# Shaping a nanobody against a bacterial HIT domain-containing protein

Our target is a bacterial HIT domain-containing protein: MFELDERLANDTVVIGNFPLSVVLMSRDSRYPWCILVPRMANITESYQLTAEQQQQLCLESAMVAKTLMSEFNGDSMNVAALGNVVSQLHVHHVVRFTSDDTWPGPIWGVGEAVPYSDDVLMAMKSRIAAKLATQQDFIAD

Our starting nanobody, numbered sequentially along its chain, is: QVQLVESGGGLVQAGGSLRLSCAASGSIISKKIAGWYRQAPGKQRELVAAIIKVGVIVYADSVKGRFTLSRDNAKNTVYLQMNSLKPEDTAVYYCNVGNEGEYWGQGTQVTVSS

A model of the two together, with the target as the first chain:
């Protein structure tokens, strides 16, 4: 039975679902930042997925990345899966700007999160969900 | 102790324009979420527009295309240009910096007459 990791759930809001993955948005306002989590029990690494599922994850990741870059006019898309603290497979998609806090370095372990206020969080969620809804097979939460 | 100083409110006819300003006494506009909320009598306070650190701006649906938020980091100021004003825009407008409850202005009245 699939269940979202408690730490991921606490740090994010659900935007919607692709056929394989749930799409989360990070509460950290320093970056436009979405996370894909395949809705599969006991998956910690992408190679544990079937070949078909790995291909589907790649397609869903590309749709998220393309959508975020187009909507926010980012300078670079950073995509990473880091399982050291949260072992459940989750794939980060972070829009980077040359003006952002950590450019040109990676964001991990650097600086302090700046949470969205609730209203701004919901406005960002709605904006991303609307743009993702133009993509194939996305269902907004 | 950071203070937010709002200006630009007033009485205007429907279809008119106003420009609100919010100047912060400290260098916080570039480092935090900044924006405007409004509250009409008997209504809940609602987000009008906000800008996050990297410059992404969100707007309430009711003001999209009519209002423009901008930020001047050098002056530590955020602006709200309000065009095509409607009687429904009548409210007290509050500057907000940071999380809800962190830093708020005293509010400036905007009254749009028909």
């Amino acid at each position: 039975m699939f269940e979202l990791d408690e730490r991921l759930a606490n740090d994010t809001v659900v935007i919607g679902n692709f056929p394989l993955s749930v799409v989360l948005m990070s509460r950290d306002s320093r970056y436009p930042w979405c996370i894909l989590v395949p809705r599969m029990a006991n998956i910690t690494e992408s190679y544990q997925l079937t070949a078909e599922q790995q291909q589907q994850l790649c397609l869903e990741s590309a749709m998220v990345a393309k959508t975020l870059m187009s909507e926010f006019n980012g300078d670079s898309m950073n995509v990473a899966a880091l399982g050291n603290v949260v072992s459940q497979l989750h794939v980060h998609h972070v829009v980077r700007f040359t003006s952002d806090d950590t450019w040109p370095g990676p964001i991990w372990g650097v600086g302090e999160a700046v949470p969205y206020s609730d209203d701004v969080l919901m406005a960002m969620k709605s904006r991303i969900a609307a743009k993702l809804a133009t993509q194939q097979d996305f269902i907004a939460d | 102790q950071v203070q937010l100083v709002e200006s630009g409110g007033g009485l205007v006819q429907a279809g008119g324009s106003l420009r609100l300003s919010c100047a912060a006494s400290g260098s916080i506009i570039s480092k935090k979420i900044a924006g405007w909320y409004r509250q009409a009598p008997g209504k809940q306070r609602e987000l009008v527009a906000a800008i996050i650190k990297v410059g992404v701006i969100v707007y309430a649906d009711s003001v999209k295309g009519r209002f423009t938020l901008s930020r001047d980091n050098a002056k530590n100021t955020v602006y709200l240009q309000m065009n095509s004003l409607k009687p429904e825009d009548t409210a007290v407008y509050y500057c907000n910096v940071g999380n809800e409850g962190e830093y708020w202005g005293q509010g400036t009245q905007v009254t749009v007459s028909s």

Every structure and binding outcome here is a computed prediction rather than a measurement.

## 1. I33Y and I52F

Once we adopt I33Y and I52F, the nanobody is predicted to bind far more loosely. Originally, Ile33 in CDR1 rests against the target's Ser29 and Tyr116, and Ile52 in CDR2 shares that tyrosine. Now Phe52 spreads across target Ser29, Tyr116, Val120 and Met124, while Tyr33 shifts to Val120. Two aromatic rings may crowd this patch. The starting design remains our incumbent, the best so far.

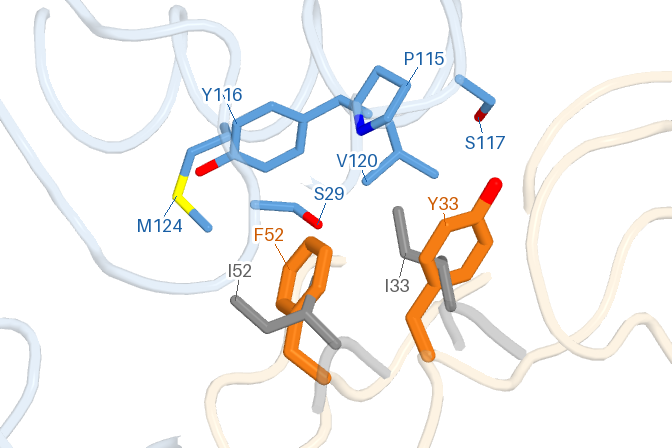
Here are I52F and I33Y, with old side chains gray, new ones orange, and target residues, including Ser29, Tyr116 and Val120, blue. These views use one predicted model apiece and draw its polar contacts as dashes; the text follows the consensus of the predictions, so the two can differ.

## 2. I33T, K53T, I57F and E100M

Put simply, I33T, K53T, I57F and E100M make the modelled binder stick far less tightly. This candidate has no reliable placement, so we reason from the old contacts. Threonine cannot reproduce the salt bridge from binder Lys53 to target Asp101, and it offers target Tyr116 less hydrophobic surface than Ile33 does. Either could matter, and we keep the incumbent.

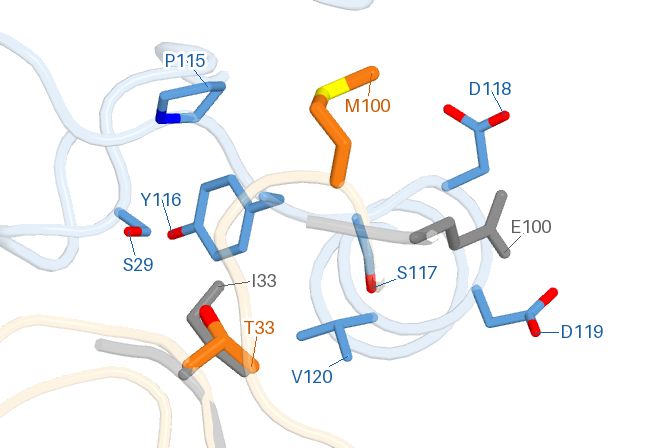
I33T and E100M appear with target Ser29, Tyr116, Asp118 and Asp119.

## 3. V54L and N99R

The predicted effect of V54L and N99R on binding is strongly detrimental. In the incumbent, Val54 of CDR2 sits against target Phe97 and Asp100, while Asn99 of CDR3 grazes Pro115 and Ser117. Both replacements are longer and may fit poorly, but the new complex is too uncertain to tell. Neither goes forward.

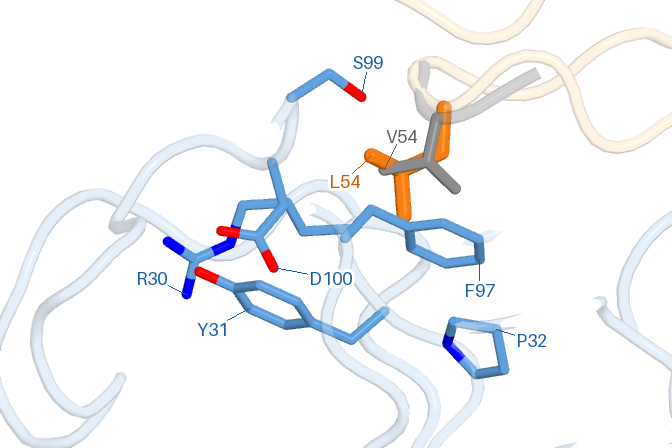
V54L is shown with target Arg30, Pro32, Phe97 and Asp100.

## 4. K32Y and V58M

With K32Y and V58M in place, the nanobody is expected to bind more tightly. In CDR1, Lys32 has no lasting partner, whereas Tyr32 brushes target Val114. In CDR2, Met58 lies against the target's helical Ala123 and Met124, just as valine does, and binder Val56 loses its contact with Met124. Flexible methionine may follow that nonpolar surface better, although we cannot separate its contribution from the tyrosine's. This candidate becomes the incumbent.

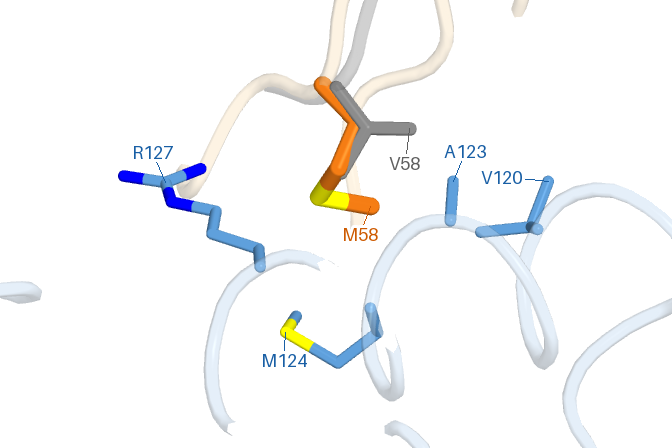
V58M appears beside target Val120, Ala123, Met124 and Arg127.

## 5. K53R, V54P, V56I and E100D

Together, K53R, V54P, V56I and E100D make the predicted grip much weaker. Arg53 gives up lysine's salt bridge to target Asp101 and moves onto Phe97 and Asp100, which binder Pro54 no longer holds. Ile56 extends its reach from target Phe72 to Pro32 and Phe97. In CDR3, the binder's new Asp100 lies near the target's Asp118, where like charges may repel. The losses plausibly outweigh the added packing, and the incumbent stays.

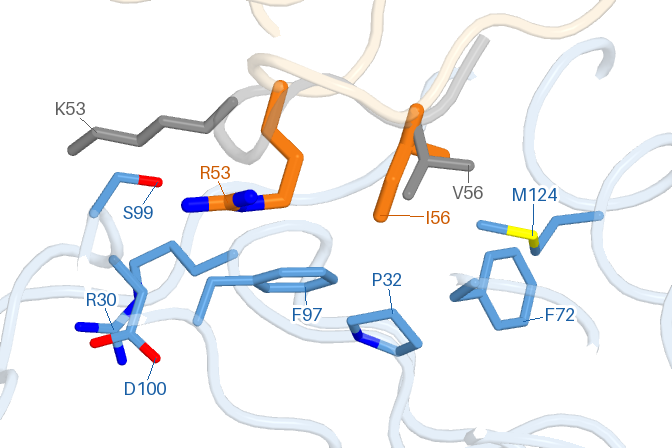
V56I and K53R are drawn with target Pro32, Phe72, Phe97 and Asp100.

## 6. I33V, A50L, I52M and V54S

The computed effect of I33V, A50L, I52M and V54S is severely unfavorable. No dependable binding geometry emerges. In the incumbent, Ile33 and little Ala50 both meet target Val120, so leucine at 50 may lack room. Serine at 54 also removes nonpolar surface facing target Phe97. These remain suspicions, and we set the candidate aside.

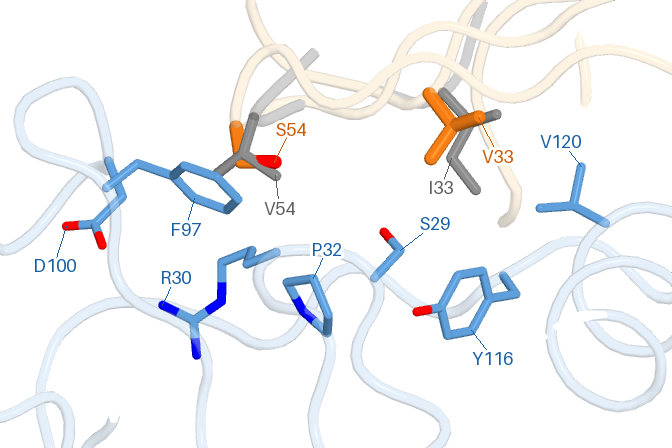
V54S and I33V appear with target Phe97, Asp100, Tyr116 and Val120.

## 7. I52G and E100D

Once I52G and E100D are introduced, the nanobody is predicted to hold the target far more loosely. The incumbent's Ile52 only skims target Ser29, Tyr116, Val120 and Met124, and its Glu100 has no steady partner, so the old contacts explain little. The new ones cannot be trusted. Glycine might loosen CDR2, while aspartate keeps a negative charge near an acidic stretch of target. We retain the incumbent.

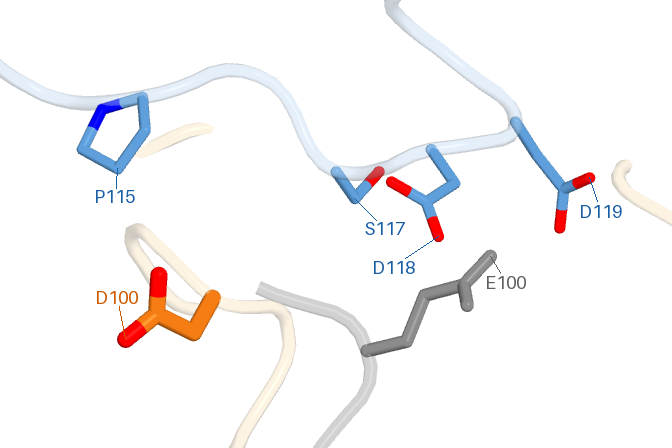
E100D, laid onto the earlier design's pose, is shown with target Ser117, Asp118 and Asp119.

## 8. K53R and V56S

In short, K53R and V56S leave the modelled binder sticking far less tightly. It finds no convincing position on the target. Serine removes the hydrophobic side chain that binder Val56 sets against target Phe72. Arginine keeps the charge of Lys53, but perhaps not its geometry toward target Asp101, as candidate 5 also suggests. The incumbent is unchanged.

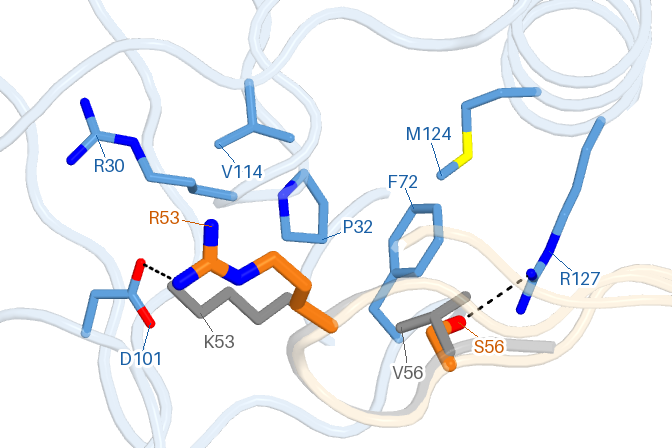
V56S and K53R are shown with target Pro32, Phe72 and Asp101.

## 9. I33V, V56I, N99S and E100K

The predicted effect of I33V, V56I, N99S and E100K is favorable. Val33 keeps target Val120 while releasing Ser29 and Tyr116, and binder Ile52 settles against that tyrosine. Ile56 adds target Pro32 and Phe97 to Phe72, a nonpolar cluster well suited to it. Binder Ser99 meets target Pro115, and framework Tyr37 gains a hydrogen bond to target Asp119.

Lys100 only grazes target Pro115 and forms no salt bridge, though its charge may suit the acidic neighborhood. Notice that I33V and V56I each appear in an earlier losing candidate, so their company matters. All four replacements enter the new incumbent.

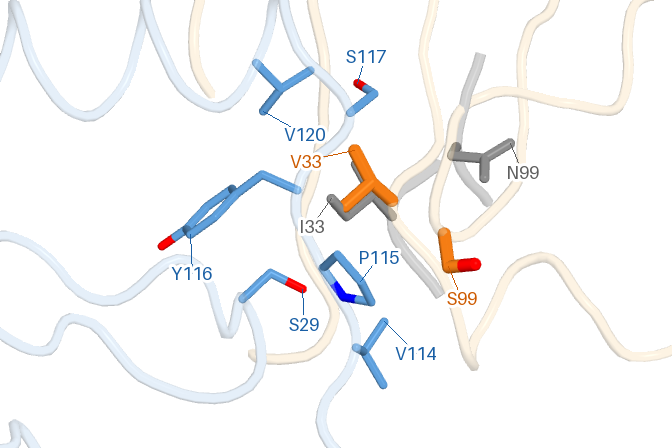
I33V and N99S appear with target Ser29, Pro115, Tyr116 and Val120.

## 10. I57T and M58I

With I57T and M58I adopted, the nanobody is expected to bind about as before. Binder residue 57 hydrogen-bonds to target Arg127 through its backbone, which threonine preserves. Ile58 covers the same target Ala123 and Met124 as methionine, suggesting some freedom among hydrophobic side chains here. With no clear gain, we keep Ile57 and Met58.

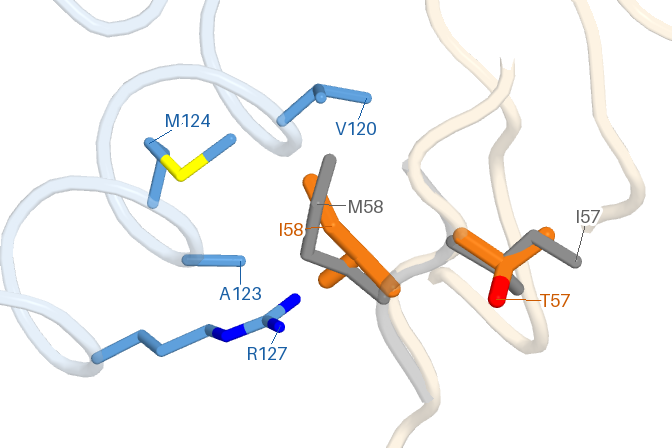
M58I and I57T are drawn beside target Ala123, Met124 and Arg127.

## 11. K31Q and K53Q

Put simply, K31Q and K53Q leave the modelled binder sticking much as it did. In CDR1, Gln31 brushes target Val114 just as lysine does. Gln53 loses the salt bridge, making only glancing contact with target Arg30 and Asp101. So that bridge appears dispensable here, which cautions us against blaming earlier setbacks on its loss alone. The incumbent stands.

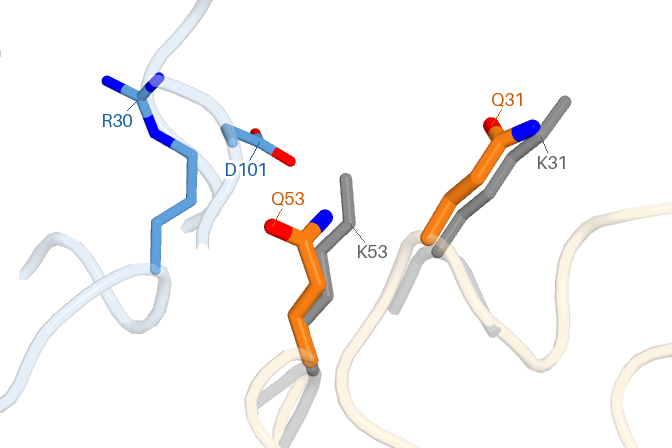
K53Q and K31Q appear with target Arg30 and Asp101.

## 12. Y32V, A50E, I52V and S99N

The computed effect of Y32V, A50E, I52V and S99N is detrimental. Val32 loses its light touch on target Val114, Asn99 shifts there from Pro115, and Val52 retains Tyr116. Glu50 still meets target Val120, but brings a charge to a hydrophobic spot. That may be why binder Val33 leaves Val120 and Tyr37 lets go of target Asp119. Binder Lys53 picks up new contacts, apparently without compensating, so we discard this candidate.

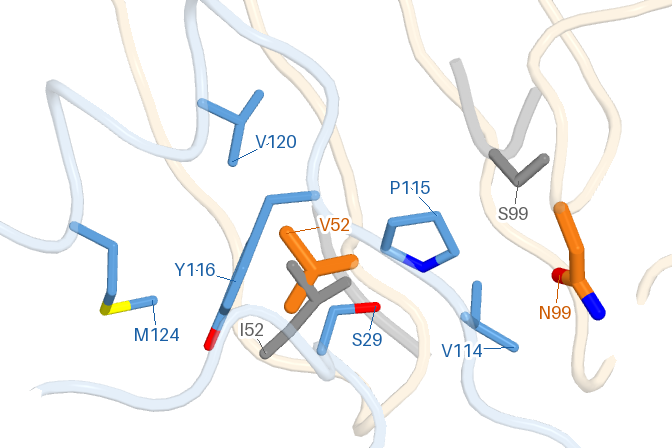
I52V and S99N are shown with target Val114, Pro115 and Tyr116.

## 13. Y32I and S99R

Once we make Y32I and S99R, the nanobody is predicted to bind far more loosely. Ile32 skims target Val114, as tyrosine does. Arg99 trades serine's contact with target Pro115 for a salt bridge to Glu112 and a hydrogen bond to the backbone of Ala113. Those look attractive, and the contacts do not explain so large a drop. Neither replacement is kept.

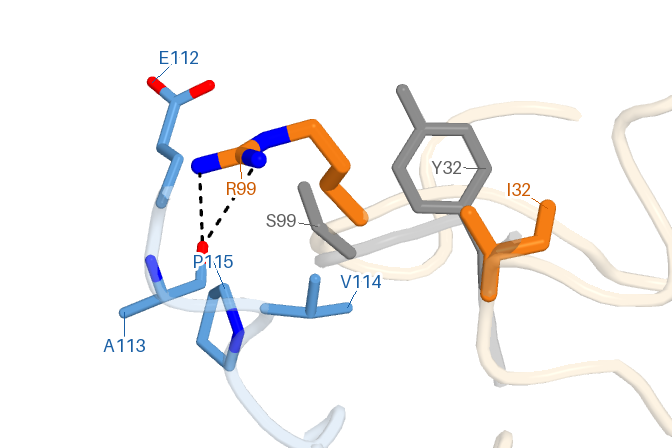
S99R and Y32I appear with target Glu112, Ala113, Val114 and Pro115.

## 14. V33S and S99P

Together, V33S and S99P make the modelled binder stick less tightly. Polar Ser33 abandons target Val120, and Pro99 only brushes Pro115 and Tyr116. The losses extend into CDR2, where Ala50, Lys53 and Val54 no longer pack against target Val120, Asp101 and Asp100, respectively. Perhaps Val33 and Ser99 help seat the whole binding face. Both remain in the incumbent.

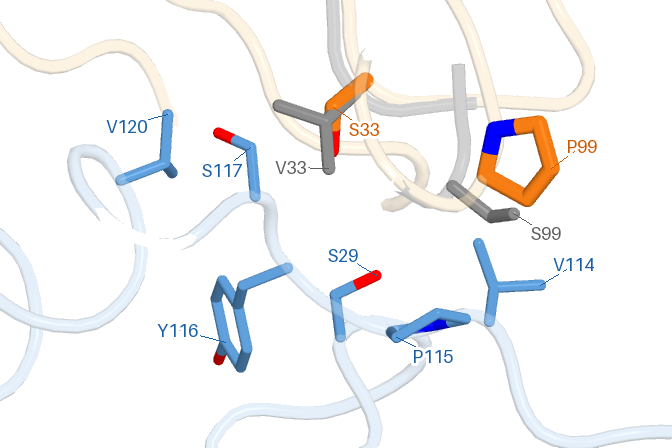
S99P and V33S are drawn with target Pro115, Tyr116 and Val120.

## 15. K31D, A50P, V54W and I56V

The predicted effect of K31D, A50P, V54W and I56V is strongly unfavorable, and the binder's position becomes uncertain. Tryptophan may be too bulky beside target Phe97, proline could distort the strand facing Val120, and valine shortens the side chain reaching Pro32 and Phe72. Binder Asp31 also reverses a peripheral charge. We cannot single out a cause, and the incumbent stays.

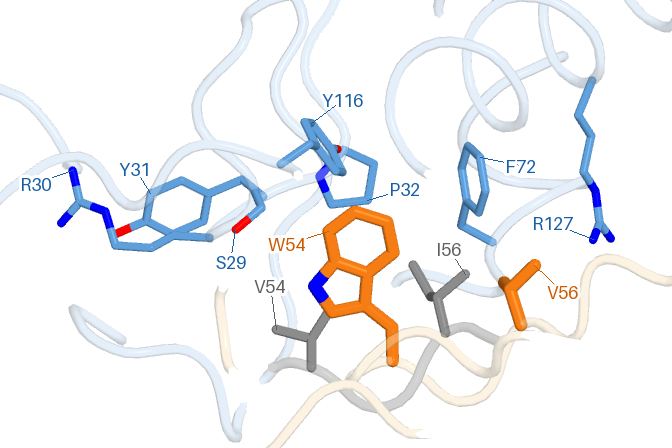
V54W and I56V appear with target Arg30, Pro32 and Phe72.

## 16. V54I and G101N

With V54I and G101N adopted, the nanobody is expected to bind more tightly. Ile54 retains target Phe97 and Asp100, adding a carbon while preserving valine's branching near the backbone. In CDR3, Asn101 lightly touches target Asp118 as well as Ser117, which glycine already grazes.

Elsewhere, binder Val33 gains target Tyr116 and binder Ser99 hydrogen-bonds to the backbone of Pro115, although Lys53 packs less closely against target Asp101. The pair may subtly improve the seating, and this candidate becomes the incumbent.

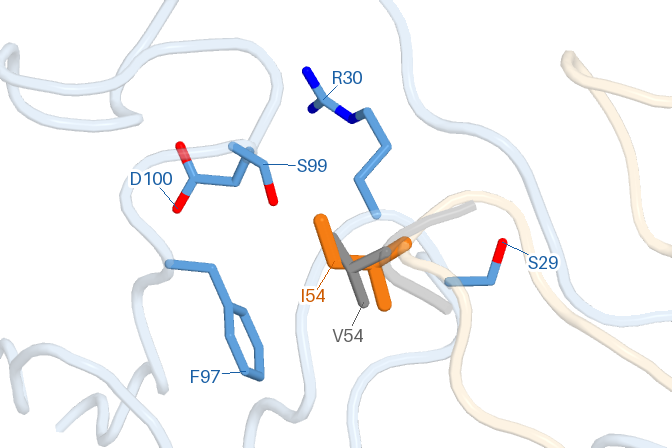
V54I is shown with target Arg30, Phe97 and Asp100.

## 17. I56Q and I57L

Put simply, I56Q and I57L make the predicted grip far weaker. Gln56 stays against target Phe72 and hydrogen-bonds to its backbone and to Arg127, but loses Pro32. Leu57 preserves the backbone bond to target Arg127. Meanwhile, binder Val33 loses target Tyr116, and Ile52 loses Ser29. New hydrogen bonds may not repay the cost of drawing a polar group out of water into a nonpolar patch. We keep the incumbent.

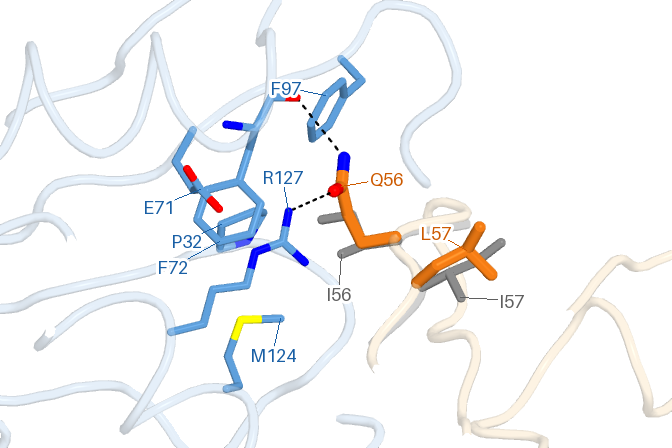
I56Q and I57L appear with target Pro32, Phe72 and Arg127.

## What this target wants

Our best design is candidate 16, which also carries the replacements from candidates 4 and 9. It is predicted to bind far better than the start, with a confidently modelled interface.

Its sequence is: QVQLVESGGGLVQAGGSLRLSCAASGSIISKYVAGWYRQAPGKQRELVAAIIKIGIIMYADSVKGRFTLSRDNAKNTVYLQMNSLKPEDTAVYYCNVGSKNEYWGQGTQVTVSS

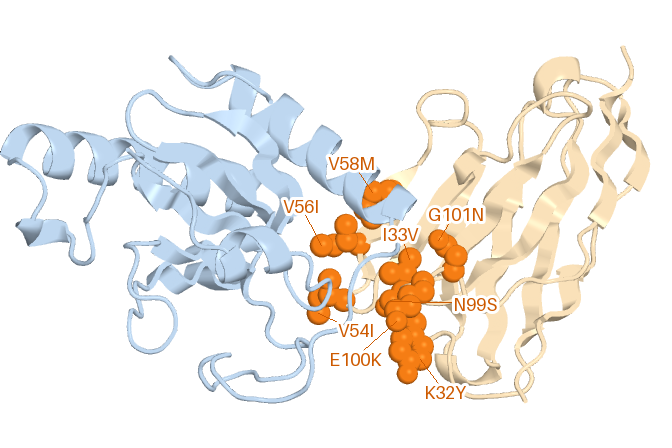
The whole final complex shows the target in pale blue and the binder in pale orange, with side chains that differ from the start as orange spheres.

The predictions favor a binding face of modestly sized hydrophobic side chains. Binder Val33, Leu47 and Ala50 gather around target Val120, and Ile52 meets Ser29 and Tyr116. Further along CDR2, Ile54 rests on target Phe97 and Asp100, Ile56 on Pro32 and Phe72, and Met58 on Ala123 and Met124, where isoleucine also seems acceptable.

They also favor well-placed polar links: binder Tyr37 to target Asp119, a small serine at binder position 99 to the backbone of target Pro115, and the backbone of binder residue 57 to target Arg127. The salt bridge from binder Lys53 to target Asp101 persists, but looks optional.

On the binder, the predictions argue against paired aromatics at 33 and 52, polar residues at 33 or 56, departures from alanine at 50, anything tried beyond valine or isoleucine at 54, arginine at 53 or 99, and aspartate at 100. Because every candidate combines replacements, each of these preferences remains an inference.